# Designing a minibinder against a DtxR-family repressor

The site on this iron (metal) dependent repressor, a DtxR-family protein from Pseudobutyrivibrio, posed a problem of mixed chemistry. Greasy side chains lay among charged and polar groups, so a binder had to cover nonpolar surface while replacing any hydrogen bonds to water that it disrupted. All structures and binding effects described here were computed, and none has been tested by experiment.

Target sequence: MNKASEDYIKNIYILKQDKAHLHSVDLAKELGLSRASVSRAMSNLRKDNIIVMKEDGEIEFTIKGQKIAEVIIDKYVTLTGFLQDVAGVDEETAKEDACKIEHYISDDTYAGIKQFIIAHPEL

Starting minibinder, 84 residues: MSSPEERAEFLAAKVARRLARFLPKSAEEIRGMLAEFERRREEIGALESPEERIERAEKFLADLREKLPPNSRQGFDLILRILQ

Predicted starting complex, target first:
Amino acid sequence: MNKASEDYIKNIYILKQDKAHLHSVDLAKELGLSRASVSRAMSNLRKDNIIVMKEDGEIEFTIKGQKIAEVIIDKYVTLTGFLQDVAGVDEETAKEDACKIEHYISDDTYAGIKQFIIAHPEL
Amino acid sequence: MSSPEERAEFLAAKVARRLARFLPKSAEEIRGMLAEFERRREEIGALESPEERIERAEKFLADLREKLPPNSRQGFDLILRILQ
């Protein structure tokens, strides 16, 4: 799965935590993207069975999409936390750098970082 | 090596910190609850038994979850799972 699709899935998940009903217009507004670009991305995610859109335009994850989203969020939260707690950078820098590396980091490196965080609850 | 009560307190605080970053609309409320939890820990923690410290940390997490809008609770549950 490419970085653009993962970024859309991540942002959909995050926005659904703050919005009871998330529509594609909300996603376009939040990401600062054209409605045409978001519409194409949503069409691709629908084709891949990651989301469904209700009759009113509300976006929901499928069972497959929810599992994928949770993996993406796990990486994002873990990397952001590691950068803040170990590297000591501020929240905005940690979020930006996590976004830059989360797509490219190997599964083994990610697992090692996660184990370190779990083993050091005081950080 | 952290004691069980220290681990419970650290987990509770870490969940709240990550959740505040994850849920920007709830962030001020979450940070307020966390600040009160940390103040109470500093003020009375030494007078509590290990069991009482664990119970207070668990109650904090339960109260935090209940305070969130229903649509945010899935994110709470995921972050808690990630950090354990």

The binder's helix 1 reached from the target's C-terminal tail, around Pro121, past target Asp85 to target Tyr13 and Gln17. Its helix 4 ran from target Gln17 to Asp74. Each round altered the parent sequence, meaning the best design so far, and was compared with it.

## The faces of binder helices 1 and 4

In round 1, Arg7→Ile + Lys14→Val was predicted to weaken binding sharply. Binder Arg7 had rested on target Pro121, while binder Lys14 had hydrogen-bonded to the backbone of target Pro121 and Leu123. Valine is short and has no side-chain donor, so lost anchoring was plausible, although the variant could not be placed reliably.

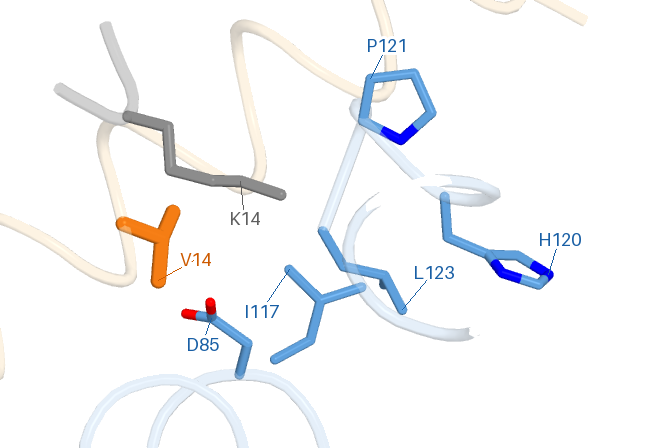
Lys14→Val, overlaid on the parent's pose near target Pro121 and Leu123, with the old side chain gray, the new one orange and target residues blue. Only one of the repeated predictions is pictured each time, with dashes for its possible hydrogen bonds; the text follows the consensus of the predictions, so the two can differ.

Round 2, Phe22→Arg + Leu78→Ile, gave a far poorer predicted binder. Binder Phe22 had covered target Tyr13, Ile14, Gln17 and Ile73, and binder Leu78 had met target Tyr13, Glu70 and Ile73. No dependable pose emerged, perhaps because this largely nonpolar patch received both a charge and a differently branched side chain.

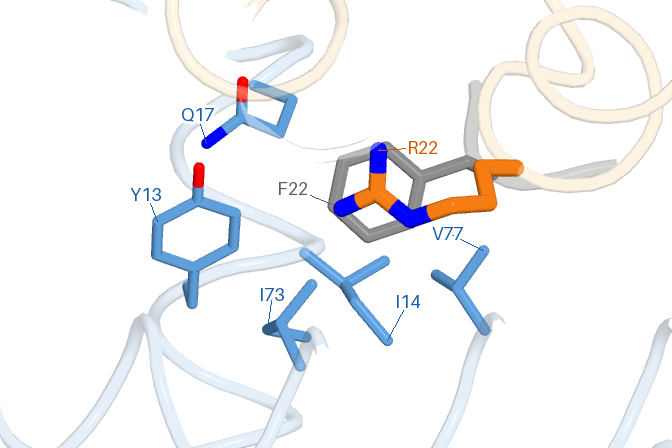
Phe22→Arg near target Tyr13, Ile14, Gln17 and Ile73.

Phe10→Asp + Phe22→Asn, in round 3, was expected to hurt badly. The binder gave up the ring lying on target Pro121 and Glu122 as well as the one beside target Ile73, and its placement became uncertain. Small polar replacements probably covered too little, and the aspartate may have repelled target Glu122.

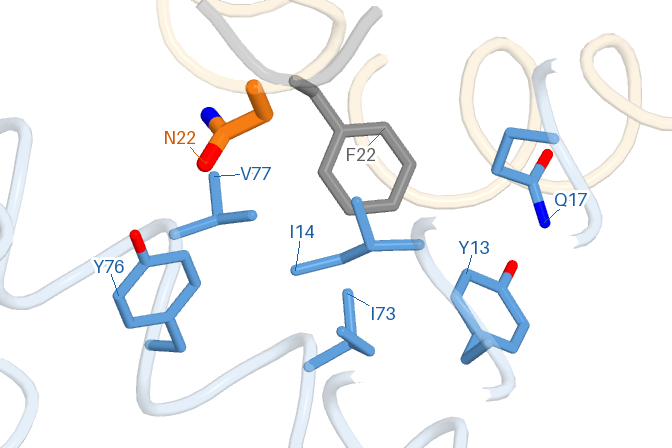
Phe22→Asn near target Tyr13, Gln17 and Ile73.

Round 4 introduced Leu78→Glu + Arg81→Ile, which was predicted to diminish binding greatly. Binder Arg81 had formed a salt bridge with target Glu70, an acid also touched by binder Leu78. The pair removed that partner and brought another acid close, a likely electrostatic penalty, though no trustworthy pose confirmed it.

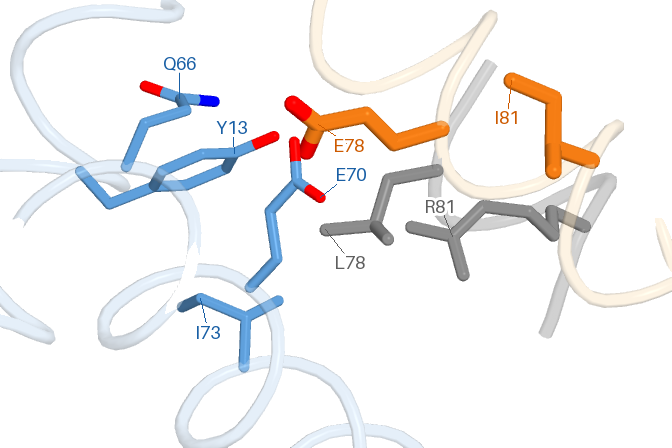
Leu78→Glu + Arg81→Ile, overlaid on the parent's pose near target Glu70 and Ile73.

With Phe10→Met + Leu78→Val, round 5 produced a much poorer predicted binder. Both binder positions stayed hydrophobic, yet the complex could not be modeled with confidence. Shape may have mattered: methionine offers target Pro121 no flat ring, and valine has less reach toward target Tyr13 and Ile73.

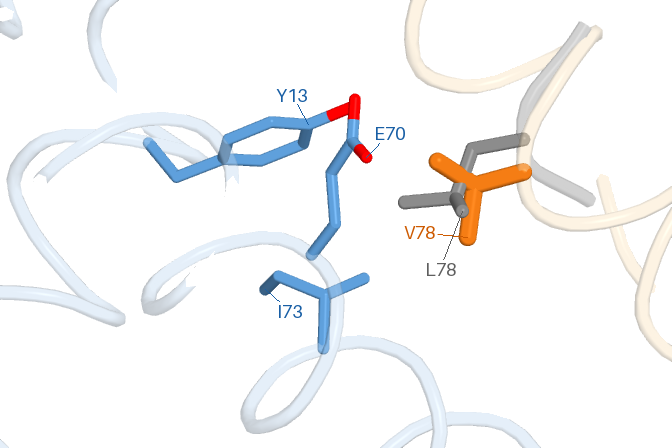
Leu78→Val near target Tyr13, Glu70 and Ile73.

In round 6, Ser2→Tyr + Phe10→Asn was predicted to leave binding about the same, and the parent sequence was kept. Binder Ser2 had only grazed the tail, whereas tyrosine lay against target Pro121 and hydrogen-bonded to Glu122. Binder Asn10 still touched target Pro121 but lost Glu122, and binder Lys14 moved a backbone hydrogen bond from target Pro121 to Ile117. The new ring may have compensated for the lost one.

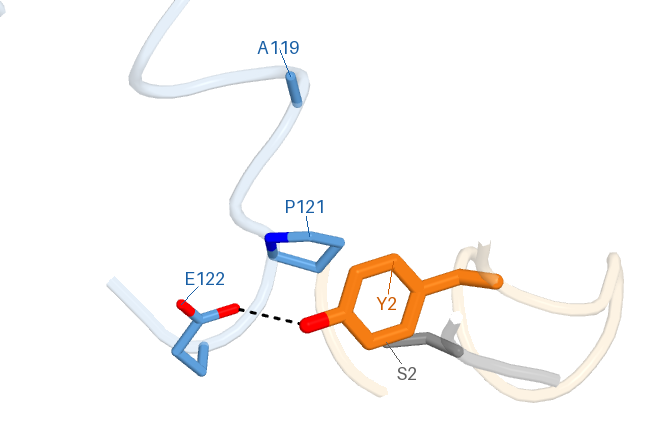
Ser2→Tyr near target Pro121 and Glu122.

## Around target Gln17 and Asp74

Round 7's Ser72→Asp + Ile82→Leu was predicted to weaken binding severely. Binder Ser72 had hydrogen-bonded to the backbone of target Gln17, and binder Ile82 had leaned on target Asp74. Aspartate normally cannot donate a hydrogen bond as serine does, but without a reliable pose the cause stayed open.

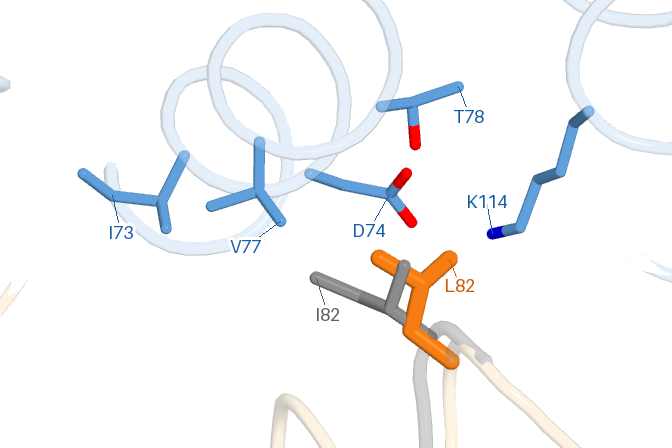
Ile82→Leu, overlaid on the parent's pose near target Asp74 and Val77.

Leu23→Phe + Ile82→Glu made round 8 a far poorer predicted binder. Leu23, in a binder loop, had sat against target Gln17, where a ring might crowd. Binder Glu82 would have faced the like charge of target Asp74. Both remained conjectures, since the variant found no convincing placement.

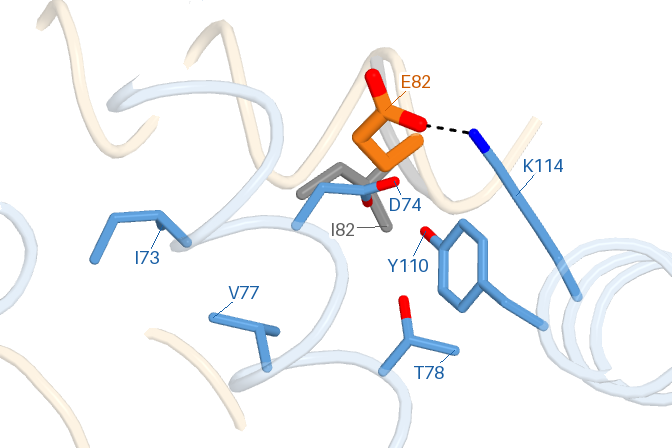
Ile82→Glu near target Asp74, Val77 and Lys114.

## The target's tail and Asp85

In round 9, Phe10→Met + Lys14→Glu was expected to hurt greatly. Binder Lys14 had offered an amine to the backbone of the target's tail, and glutamate would instead present acceptors to its carbonyl oxygens. That mismatch may explain the lack of a dependable pose, although the ring at binder position 10 had also gone.

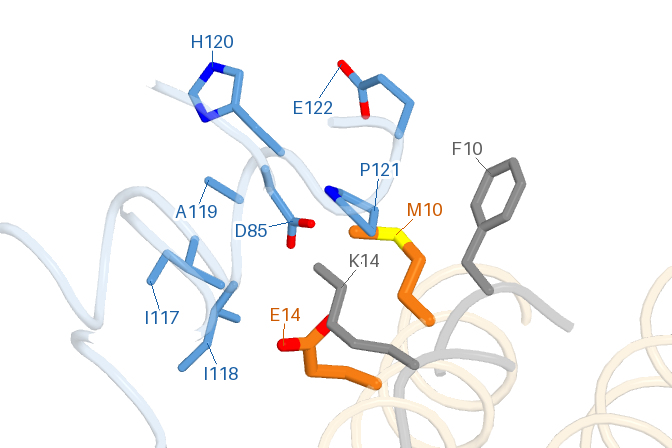
Phe10→Met + Lys14→Glu near target Asp85, Pro121 and Glu122.

In round 10, Lys14→Arg + Arg18→Gln was predicted to strengthen binding greatly. Binder Arg14 hydrogen-bonded to the backbone of target Ile117, His120 and Leu123 and lay against Ile117 and Pro121. Its broad guanidinium probably suited scattered carbonyls better than lysine's single amine.

Binder Gln18 gave up the old salt bridge to target Asp85 and the contact with Gly81, but stayed against Val77 and bonded to its backbone. Binder Arg17 now paired with target Asp85, and the backbone of binder Ile82 bonded to target Lys114. Neither change was tested alone, and both entered the parent sequence.

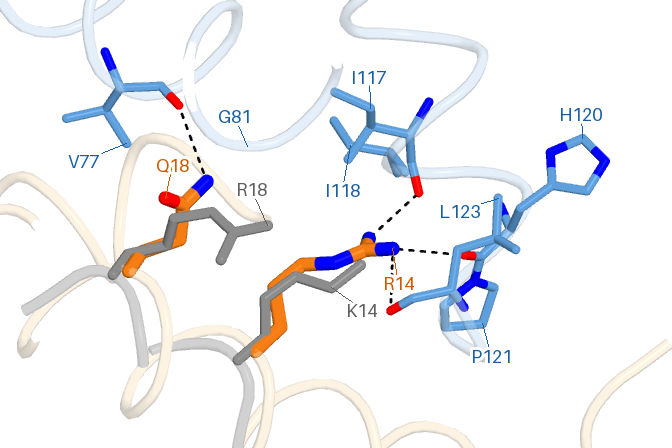
Lys14→Arg + Arg18→Gln near target Val77, Ile117, His120 and Leu123.

## Along binder helix 4

Round 11, Asn71→Lys + Ser72→Gly, was predicted to diminish binding sharply. In the parent sequence, binder Asn71 had bonded to the backbone of target Gln17 and Asp18, and binder Ser72 to that of Gln17. The variant's position was uncertain, but losing these short polar groups, and adding a flexible glycine, may have loosened the helix.

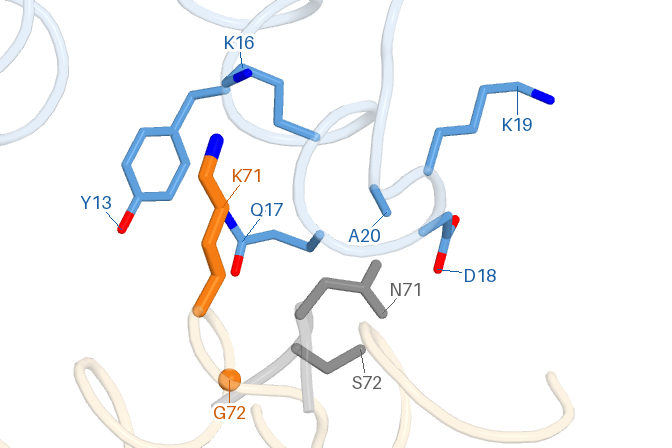
Asn71→Lys + Ser72→Gly, overlaid on the parent's pose near target Gln17, Asp18 and Ala20.

Leu78→Phe + Ile82→Val, in round 12, was a much poorer predicted binder. Binder Phe78 kept target Glu70 and Ile73 but traded Tyr13 for Asp74. Binder Val82 still touched target Asp74, without the backbone bond to Lys114. Together, a larger and a smaller side chain may have shifted how the helix sat.

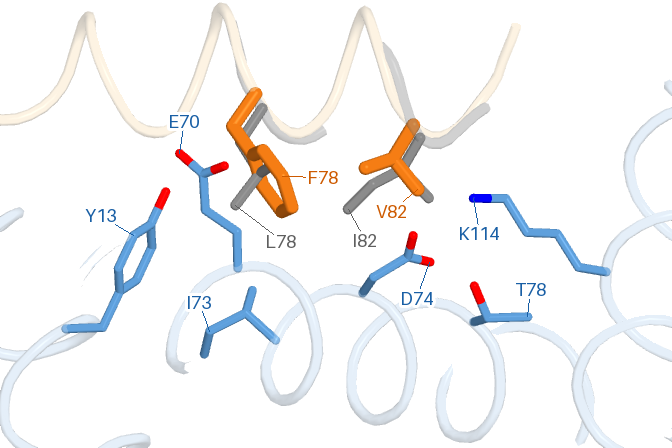
Leu78→Phe + Ile82→Val near target Tyr13, Ile73, Asp74 and Lys114.

## The polar margins of the site

Round 13 tried Arg14→Glu + Arg21→Tyr and was expected to hurt severely. Binder Glu14 lost arginine's bonds to the tail and sat near the like charge of target Asp85. Binder Tyr21 touched target Glu91 and Lys95 but lacked the former hydrogen bond to Gln84 and salt bridge to Asp85. Even the unchanged binder Arg17 let go of target Asp85 and Leu123, suggesting that these polar contacts depended on one another.

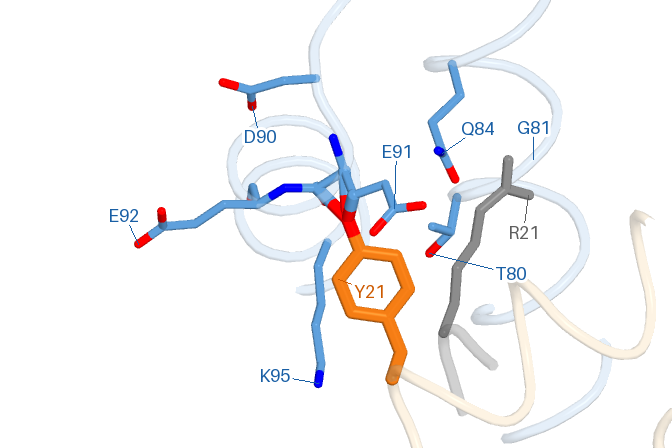
Arg21→Tyr near target Gln84, Glu91 and Lys95.

In round 14, Phe10→His + Asn71→Arg was predicted to weaken binding. Binder His10 preserved the contacts with target Pro121 and Glu122. Binder Arg71 spread across target Gln17, Asp18, Lys19 and Ala20 but made none of asparagine's backbone hydrogen bonds. Broader contact seemingly did not repay that loss, though histidine may also have contributed.

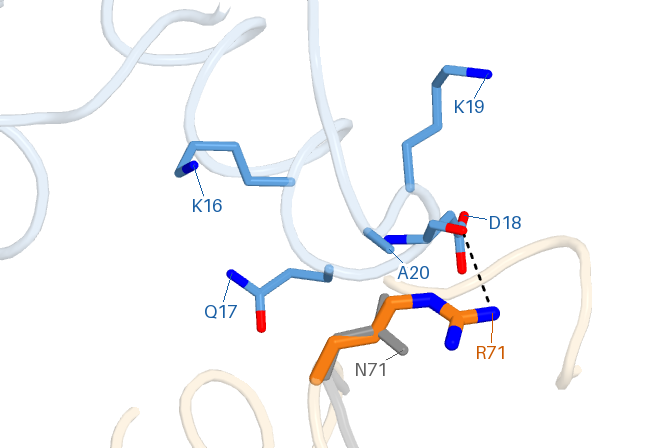
Asn71→Arg near target Gln17, Asp18, Lys19 and Ala20.

Phe10→Thr + Leu23→Lys, in round 15, was predicted to diminish binding greatly. Binder Thr10 bonded to the backbone of target Pro121 but lost Glu122, while binder Lys23 added a bond to target Gln17's backbone and a salt bridge to Asp18. Meanwhile, binder Phe22 left target Tyr13 and Gln17, and binder Arg17 left target Leu123. The new polar links, competing with water, perhaps returned less than was lost.

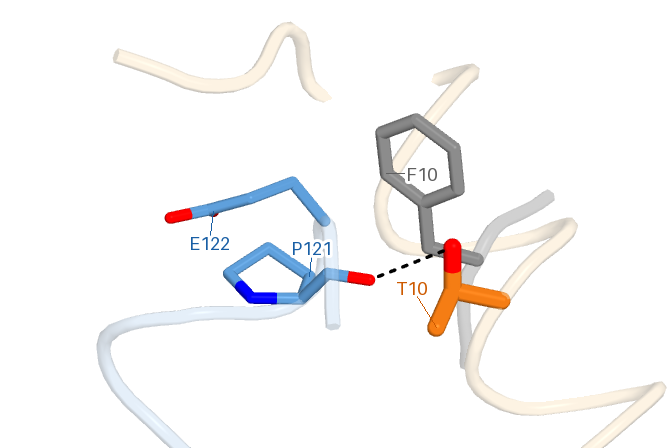
Phe10→Thr beside target Pro121 and Glu122.

Round 16, Arg21→Ser + Leu83→Lys, yielded a far poorer predicted binder. Serine was probably too short to replace binder Arg21 against target Gln84, Asp85 and Glu91, whereas binder Leu83 had only brushed target Ile118. With no reliable pose, their shares could not be separated.

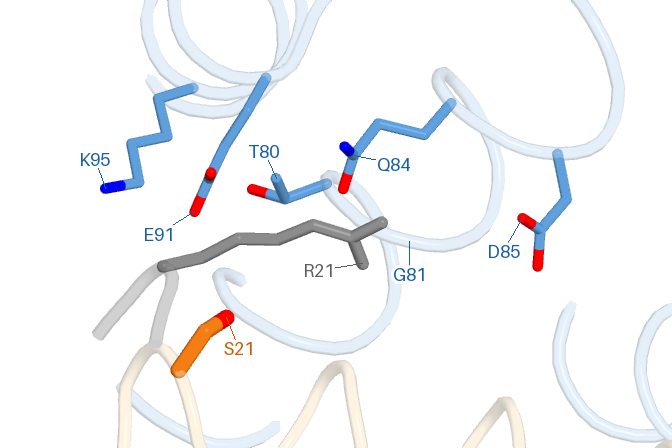
Arg21→Ser near target Gln84, Asp85 and Glu91.

## Binder helix 2 and the surface at target Gln17

In round 17, Ile44→Glu + Gly75→Leu was predicted to boost binding. Position 44, in binder helix 2, made no persistent target contact with either side chain. Binder Leu75 kept glycine's backbone hydrogen bond to target Gln17 and added side-chain contact there. Binder Phe22 moved from target Tyr13, Ile14 and Gln17 to Tyr76, Thr80 and Lys95.

Leucine may have filled space and steadied its helix, but an indirect effect of binder Glu44 could not be excluded. Both changes were carried forward.

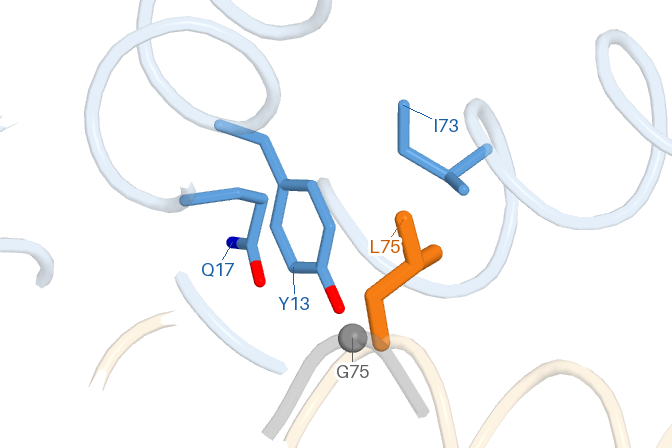
Gly75→Leu near target Tyr13, Gln17 and Ile73.

## What the predictions favored at this site

The best design combined Lys14→Arg + Arg18→Gln + Ile44→Glu + Gly75→Leu and was a far better predicted binder than the start, with a confidently modeled interface.

Final sequence: MSSPEERAEFLAARVARQLARFLPKSAEEIRGMLAEFERRREEEGALESPEERIERAEKFLADLREKLPPNSRQLFDLILRILQ

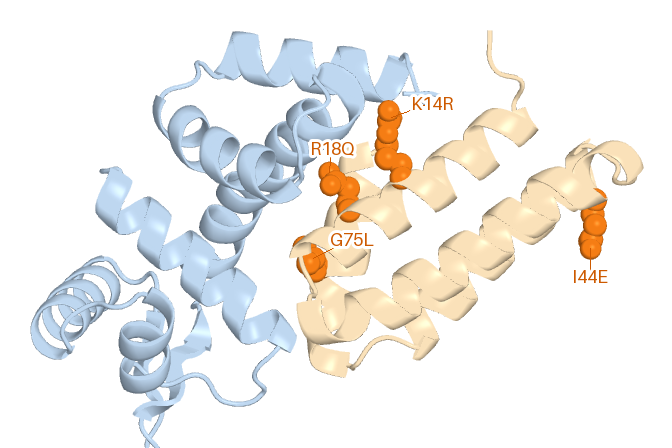
The whole final complex, with the target pale blue, the binder pale orange and side chains that differ from the start as orange spheres.

Because changes came in pairs, the preferences at single positions remained inferences. On binder helix 1, the predictions favored a long cationic donor, Arg14, for the tail's backbone, together with neutral Gln18 at target Val77 and Arg17 and Arg21 at target Asp85. They favored nonpolar cover from binder Phe22, finally against target Tyr76, Val77, Thr80 and Lys95, and from binder Phe10 on target Pro121, although Asn10 was tolerated alongside Tyr2.

Around target Gln17, they favored short polar Asn71 and Ser72 and aliphatic Leu23 and Leu75 on the binder. Farther along helix 4, they favored keeping binder Leu78 at target Ile73, Ile82 at target Asp74, and positive Arg81 opposite target Glu70.

The predictions argued against acids at binder positions 10, 14, 72, 78 and 82, and against trading nonpolar cover for exposed polar links. They also disfavored every variant that swapped binder Leu78 or Ile82, even for a similar hydrophobic residue.